Engineer: The target is a bacterial cupin, and the site mixes exposed aromatic and aliphatic side chains with acidic ones. How does a binder cover the greasy parts while leaving the charges either paired or in water? We start from a helical minibinder of 63 residues.

Target: MSVEHFTSDDASTWFQRLDQQIFLADVLAQDSGASISVGFARYGKGEKNPWKMTYDEALVITSGVFTVEGPSGSVTARAGEVIYLRSGAEVVYVADEDTELVYVTYPHWLAATESSAEAHRLHDFHEA

Starting binder: MLTKEERQFVGQVSFFARMGGMSHVENFLKKYKKLKELEKDFEEIKSKGKKAFLKFLKEKYLN

The predicted pose of the binder on its target:
């Protein structure tokens, strides 16, 4: 299929980080043959996720208020706005309010993370 | 009758299966070896593919 459509309802299973109110699901995953990963994330108000980027990521905020704290300062976005994270950045994802967003990564975030010194971070996710 | 730790491990296996694919599951299971029954089940079902394995996990381990 050369043109595809996704909504958050296409995410049949969501994966939780630790015991936090942080949930994510790829709808275009690394086994799709696409060059990028695409997924949805939901953060509860006040949740934080420290991360180190081994890929580039665009976050498209669809509802709420979301901040990324990085080495050169913090960036805050609301619905309709985009945050871009470059490979190499050590960041903290912060939900200032209950937030829903789309994430897009290049290359695929799971493979890139697993092949890096950050692979241990993937163990934080599970089906709740 | 999984322990809490074993159920969490199955949840992590589900994550790798859905998000990464069957080779990621195989590598994860070989590295951590936390649930021998699941290792045996994976070897028996892996040739049937990702969707069959995910359905199997829900039916046997995550219900």
């Amino acid at each position: 299929m050369s043109v595809e459509h996704f909504t958050s309802d296409d995410a049949s299973t969501w994966f939780q980080r630790l015991d936090q109110q942080i949930f994510l699901a790829d709808v275009l995953a690394q086994d799709s043959g696409a060059s990028i990963s695409v997924g949805f994330a939901r953060y509860g108000k006040g949740e934080k996720n420290p991360w180190k980027m081994t890929y580039d990521e665009a976050l498209v905020i669809t509802s709420g208020v979301f901040t990324v704290e990085g080495p050169s300062g913090s960036v805050t976005a609301r619905a309709g706005e985009v945050i871009y994270l470059r490979s190499g950045a050590e960041v903290v994802y912060v939900a200032d309010e209950d937030t829903e967003l789309v994430y897009v990564t290049y290359p695929h975030w799971l493979a890139a993370t697993e092949s890096s010194a950050e692979a241990h971070r993937l163990h934080d996710f599970h089906e709740a | 009758m999984l322990t809490k730790e074993e159920r969490q491990f199955v949840g992590q296996v589900s994550f790798f299966a859905r998000m990464g694919g069957m080779s990621h599951v195989e590598n994860f299971l070989k590295k951590y070896k936390k649930l021998k029954e699941l290792e045996k089940d994976f070897e028996e079902i892996k040739s049937k593919g990702k969707k069959a394995f995910l359905k199997f996990l829900k039916e046997k381990y995550l219900n």

Analyst: Every structure and binding outcome here is predicted, and none is measured. Each mutant is compared with the parent, meaning the best design so far.

Engineer: Give a verdict on K58R: tighter, looser, or the same?

Analyst: Looser, by prediction. Binder Lys58, on helix 4, forms a salt bridge with target Glu127. Arginine keeps the charge, yet the mutant has no reliable pose, so the contacts leave the loss unexplained.

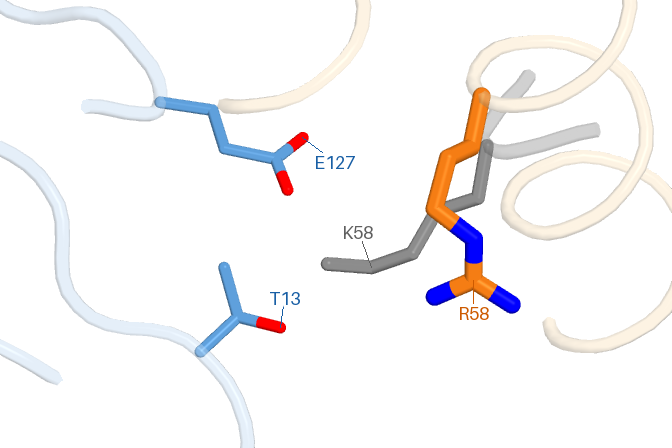
K58R beside target Thr13 and Glu127, with the old side chain gray, the new one orange and target residues blue. The close-ups each come from a single predicted structure, whose polar contacts are dashed; the text follows the consensus of the predictions, so the two can differ.

Engineer: How does M19I with H24K look for binding?

Analyst: Poor; predicted binding deteriorates. Binder Met19, on helix 1, rests against target Phe15, Ala25 and Asp26. Binder His24, on helix 2, hydrogen-bonds to target Gln30 and Glu114 and touches Leu110. The mutant cannot be placed confidently, and neither swap can be blamed alone.

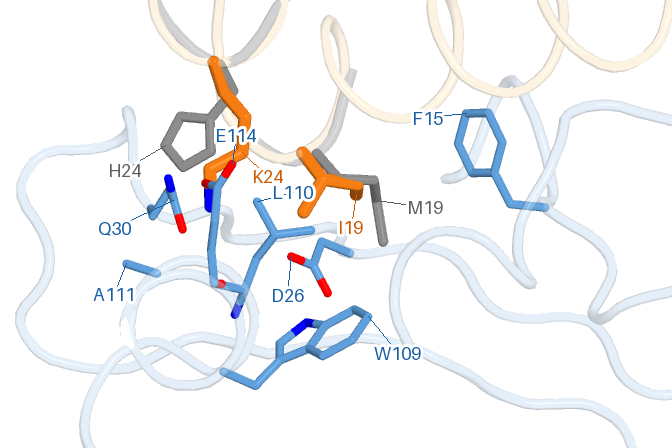
M19I and H24K overlaid on the parent's pose, near target Phe15, Asp26, Gln30 and Glu114.

Engineer: Is the K50N mutant a stronger binder?

Analyst: No, it is predicted to be weaker, with an uncertain pose. Binder Lys50, on helix 4, pairs with target Asp31, and a shorter, neutral asparagine presumably forfeits that attraction.

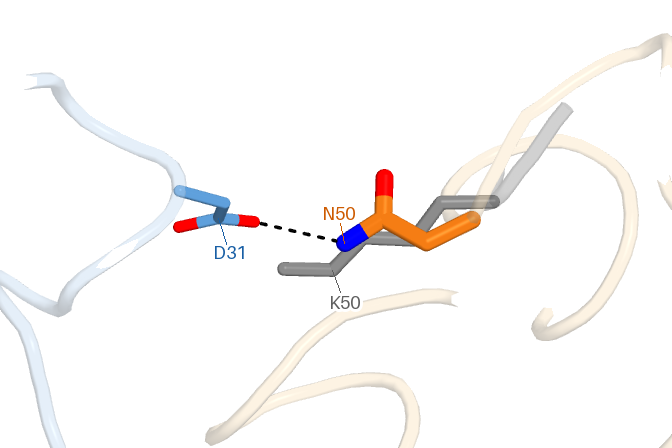
K50N beside target Asp31.

Engineer: Does Q8L with H24S raise, lower, or preserve binding?

Analyst: It raises predicted binding greatly, and this mutant becomes the parent. On helix 1, binder Gln8 only grazes target His126, whereas leucine packs against it. Binder Ser24 keeps a hydrogen bond to target Glu114 but drops histidine's contacts with Gln30 and Leu110. Better nonpolar packing, less crowding, or both could account for the gain.

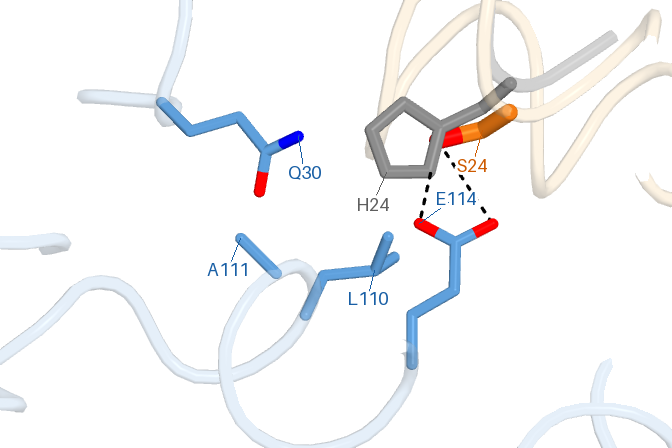
H24S among target Gln30, Leu110, Ala111 and Glu114.

Engineer: Help me understand how G11K affects recognition of the target.

Analyst: Modelled recognition is essentially the same, so the parent stays. Lysine adds contacts with target His126 and Glu127 and keeps binder Gly11's hydrogen bond to Glu127. That bond joins two backbones, which may explain why it survives a new side chain.

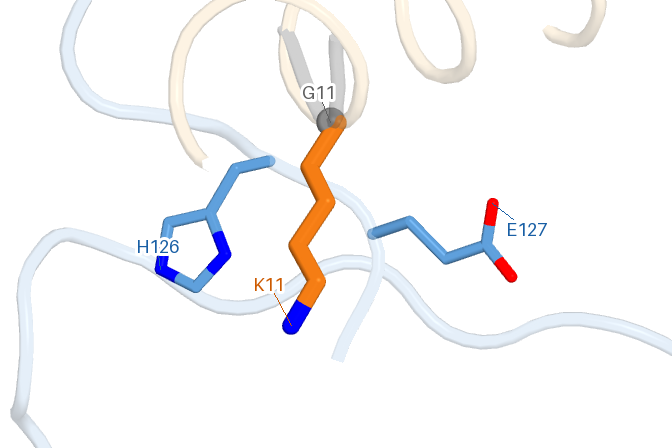
G11K beside target His126 and Glu127.

Engineer: What is the verdict on F28H?

Analyst: Much looser, in the prediction. Binder Phe28, on helix 2, lies against target His123, and so does the histidine. Since the contact persists, the likely difference is its chemistry: a smaller, more polar ring costs more to take out of water.

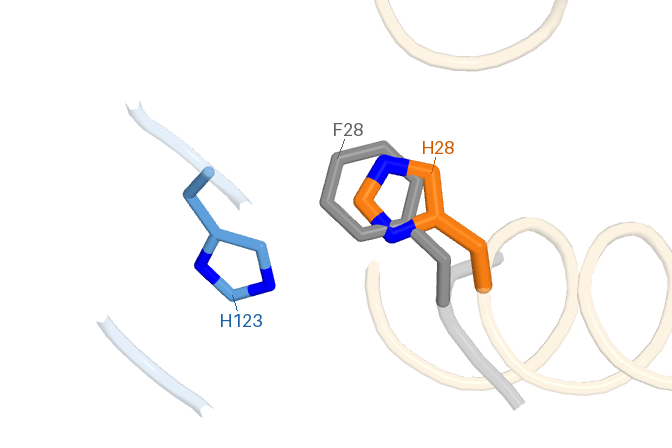
F28H beside target His123.

Engineer: How do F15L and S24K look together?

Analyst: Very poor; predicted binding falls sharply, and no dependable pose emerges. The binder's Phe15 sits among the target's Phe15, Trp109, Leu110, Leu122 and Phe125. Leucine may underfill that hydrophobic patch, or lysine may fit badly where binder Ser24 bonds to target Glu114.

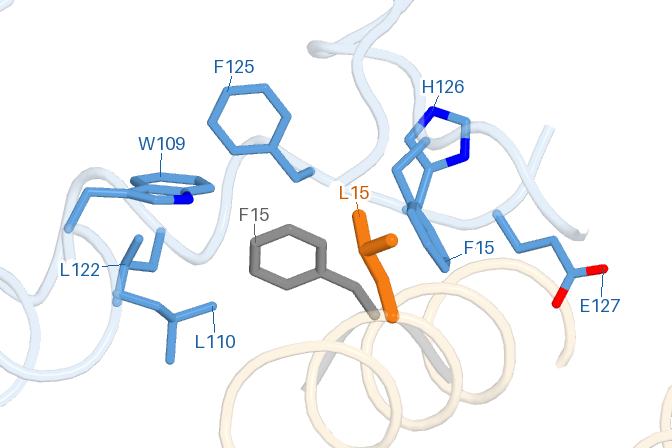
F15L overlaid on the parent's pose, among target Phe15, Trp109, Leu110, Leu122 and Phe125.

Engineer: Does G20Y make a stronger binder?

Analyst: No, a far weaker one by prediction, with no settled placement. Binder Gly20 hydrogen-bonds through its backbone to target Gln30. Such a close approach probably leaves little room for a tyrosine ring.

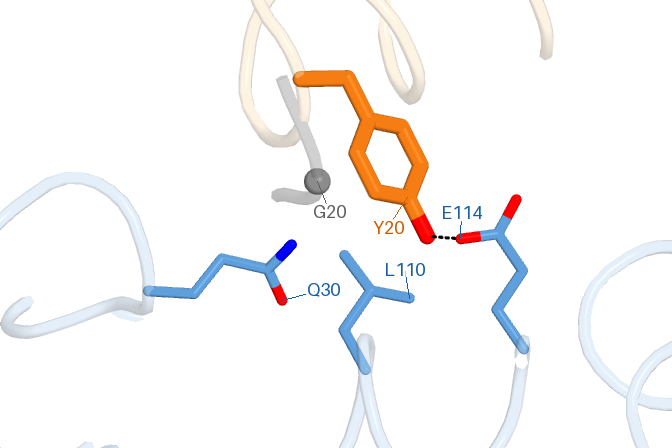
G20Y near target Gln30, Leu110 and Glu114.

Engineer: Do F16L and K50Y raise, lower, or preserve binding?

Analyst: They lower predicted binding steeply and leave the pose unresolved. In the parent, Phe16 covers target Leu122 and His123, while Lys50 pairs with target Asp31. Losing the ring, the charge, or both could be responsible.

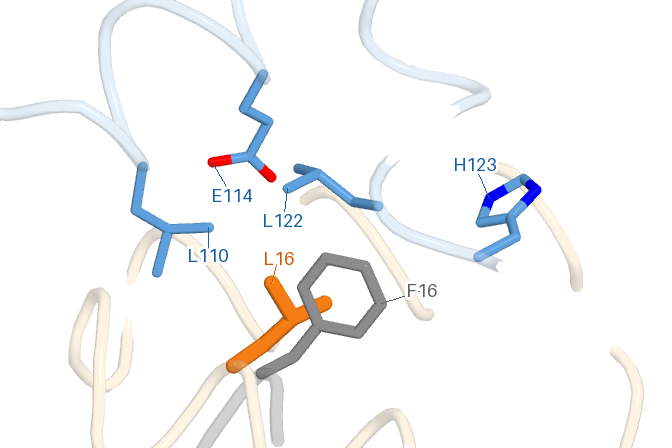
F16L near target Leu110, Glu114, Leu122 and His123.

Engineer: What happens to recognition with F16Y and K50E?

Analyst: It suffers badly in the model. Binder Tyr16 still touches target Leu122, but hydrogen-bonds to His123 where phenylalanine packs against it. Binder Glu50 replaces the salt bridge with a negative charge close to target Asp31. Repulsion is a plausible cause, though the tyrosine may contribute.

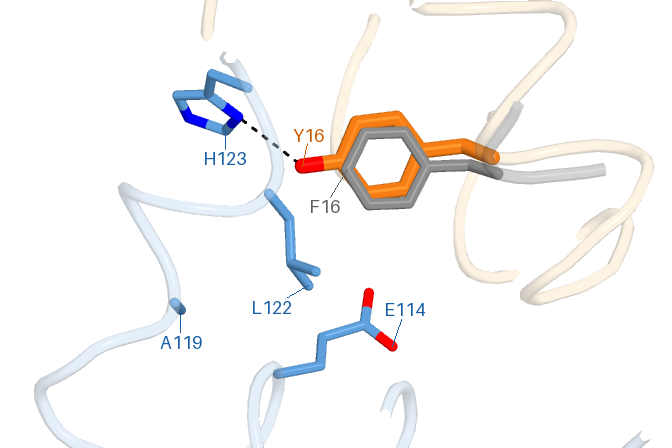
F16Y near target Glu114, Ala119, Leu122 and His123.

Engineer: Tighter, looser, or the same for Q12H?

Analyst: Much looser, as computed, and without a trustworthy pose. Binder Gln12, on helix 1, hydrogen-bonds to the backbone of target His123. Histidine can form hydrogen bonds too, but its rigid ring may not match the reach and angle of glutamine's amide.

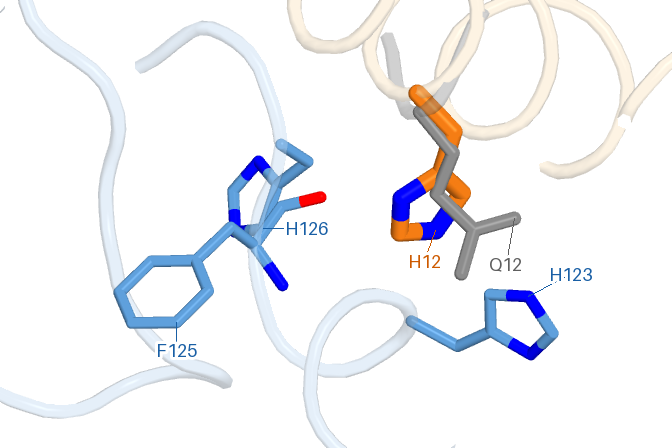
Q12H near target His123, Phe125 and His126.

Engineer: How does Q12Y with F16I look?

Analyst: Very poor; expected binding drops a long way, and the placement is uncertain. Tyrosine may disrupt binder Gln12's bond to the target backbone, while isoleucine lacks the flat face that binder Phe16 offers target Leu122 and His123. Their effects cannot be separated.

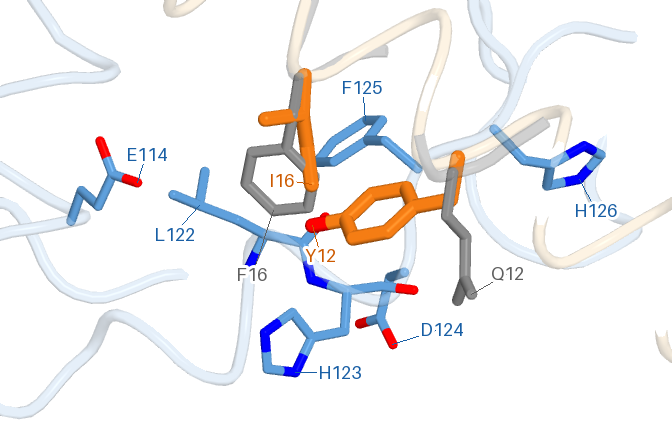
Q12Y and F16I overlaid on the parent's pose, near target Leu122, His123, Phe125 and His126.

Engineer: Is the mutant with G11N and M19K stronger?

Analyst: No, it is predicted to be far weaker, with no clear pose. Binder position 11 bonds to target Glu127 through its backbone and tolerates lysine, so suspicion leans toward placing a charge where binder Met19 meets target Phe15 and Ala25, even with Asp26 nearby. The pair does not prove that.

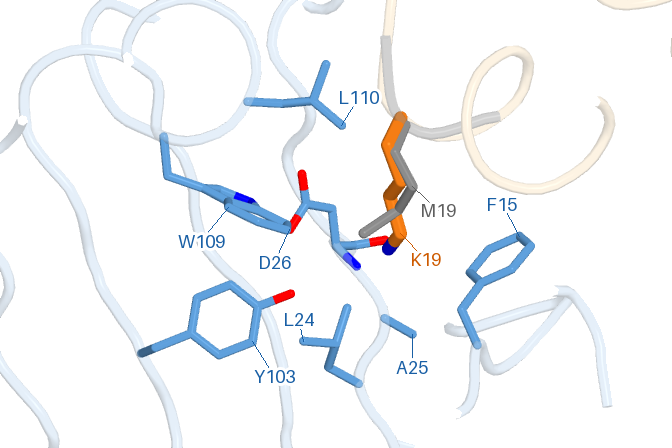
M19K overlaid on the parent's pose, near target Phe15, Ala25, Asp26 and Trp109.

Engineer: Would S24H with K50Y raise, lower, or preserve binding?

Analyst: Lower it greatly, the prediction says. Binder His24 keeps serine's bond to target Glu114, adds one to Gln30 and touches Leu110 and Ala111, but binder Gly20 loses its own bond to Gln30. Binder Tyr50 gives up the bridge to target Asp31 and finds no stable contact. Contacts gained at one position need not improve the whole interface.

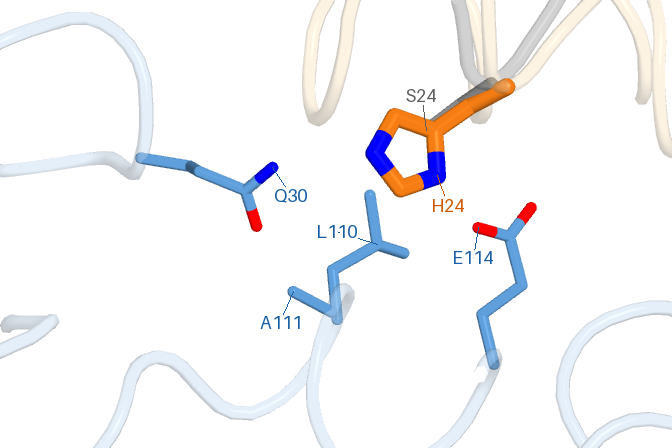
S24H among target Gln30, Leu110, Ala111 and Glu114.

Engineer: How does M19V affect recognition?

Analyst: Predicted recognition suffers severely, and the pose becomes unreliable. Binder Met19 extends a flexible, unbranched chain to target Phe15, Ala25 and Asp26. Valine is short and branches next to the backbone, so it probably cannot fill that space. The earlier mutant containing isoleucine fits this reading.

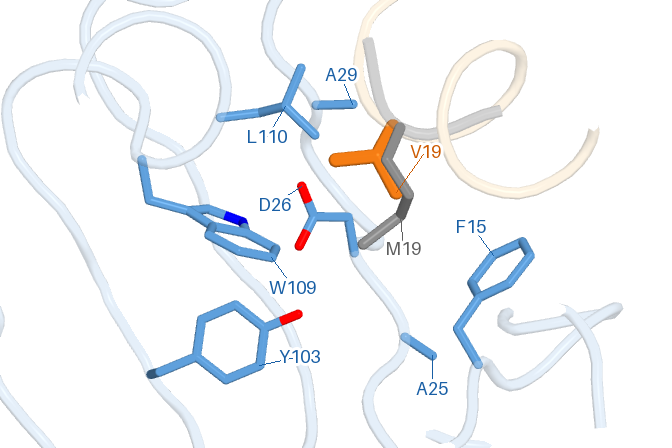
M19V near target Phe15, Ala25, Asp26 and Trp109.

Engineer: Your verdict on L8A?

Analyst: Much looser by prediction, with no convincing placement. Alanine is probably too small to cover target His126 as binder Leu8 does. This suggests that leucine matters in the parent, though it does not tell us what Ser24 contributes.

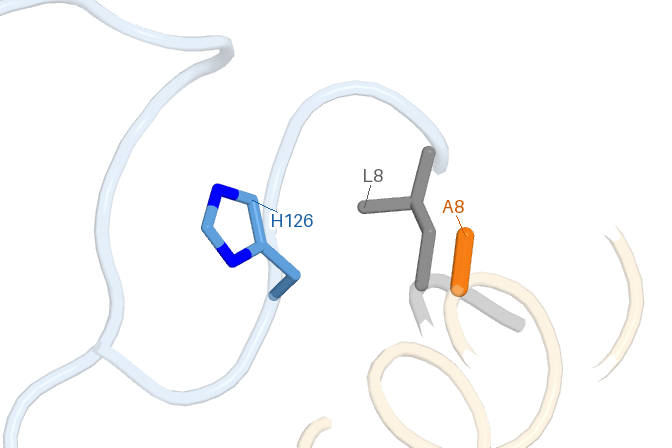
L8A beside target His126.

Engineer: How does R18T look for binding?

Analyst: Promising: predicted binding improves, and this mutant becomes the parent. Binder Arg18, on helix 1, hydrogen-bonds to target Ser12 and leans on target Phe15. Threonine keeps only the packing. Perhaps that hydrogen bond does not repay the cost of immobilising a long, charged side chain.

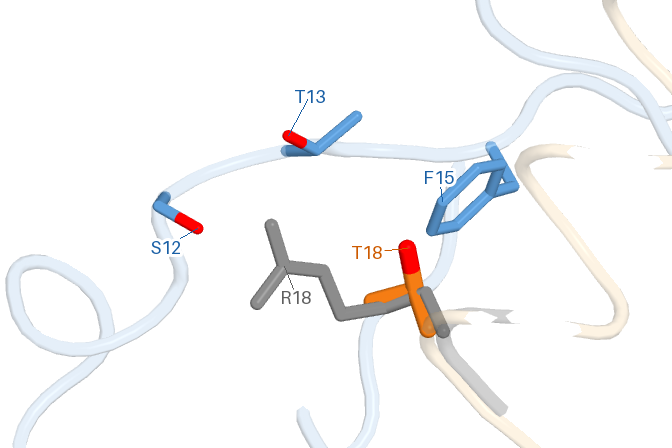
R18T near target Ser12, Thr13 and Phe15.

Engineer: Is the mutant with G11L and Y32T a stronger binder?

Analyst: Yes, it is predicted to be stronger, and both swaps are kept. Binder Leu11 retains the backbone bond to target Glu127 and adds packing against it. On helix 2, Thr32 only brushes target His123, which tyrosine packs against, and binder Lys58 also loses its bridge to Glu127. Neither swap earns sole credit, especially as lysine at position 11 adds packing without a gain.

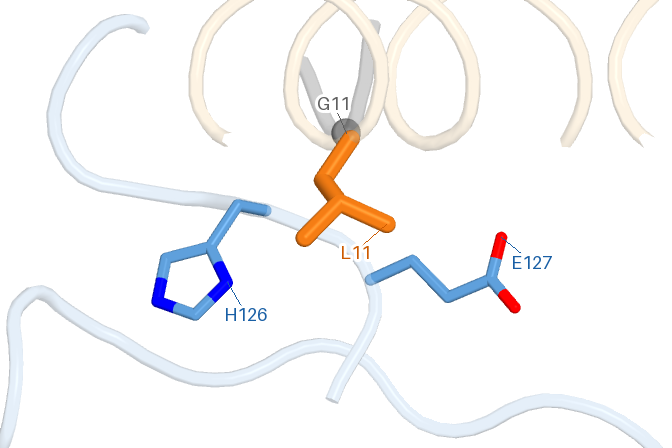
G11L beside target His126 and Glu127.

Engineer: Which design comes out best overall?

Analyst: The one carrying Q8L, G11L, R18T, H24S and Y32T. It has a confidently modelled interface and is predicted to bind far better than the start.

Its sequence: MLTKEERLFVLQVSFFATMGGMSSVENFLKKTKKLKELEKDFEEIKSKGKKAFLKFLKEKYLN

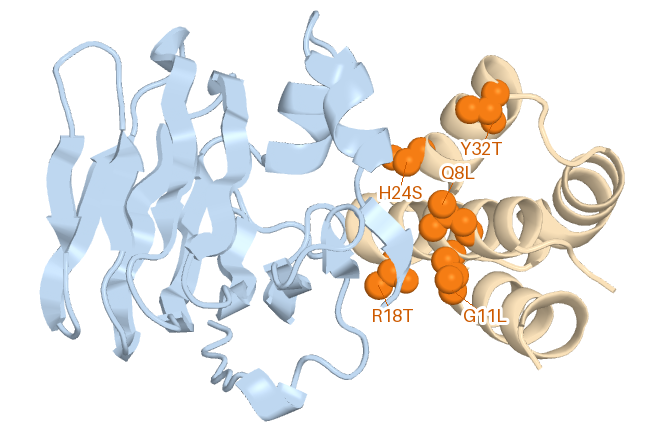
The whole final complex, with the target pale blue, the binder pale orange and side chains that differ from the start as orange spheres.

Engineer: So what does this target want from a binder?

Analyst: The predictions favor a nonpolar face on helix 1: Phe15 in the target's aromatic and leucine patch, Leu8 against target His126, and a long, unbranched Met19 reaching target Ala25 and Trp109. Binder Phe28 adds a nonpolar ring against target His123. Binder Phe16 covers target Leu122 and His123, though the evidence for binder positions 15 and 16 comes only from paired swaps.

Around that face, they favor Gln12 bonding to the target backbone, Gly20 approaching target Gln30, and a positive Lys50 opposite target Asp31. Compact threonine is preferred to arginine at binder position 18, while Leu11, Ser24 and Thr32 are supported only in combination. Binder Ser14 bonds to target Glu127 but is never varied.

They argue against shortening binder position 8 or 19, adding bulk at 20, putting histidine at 12 or 28, or removing the positive charge at 50. Arginine at 58 also fares worse, even though the best design does without that position's salt bridge.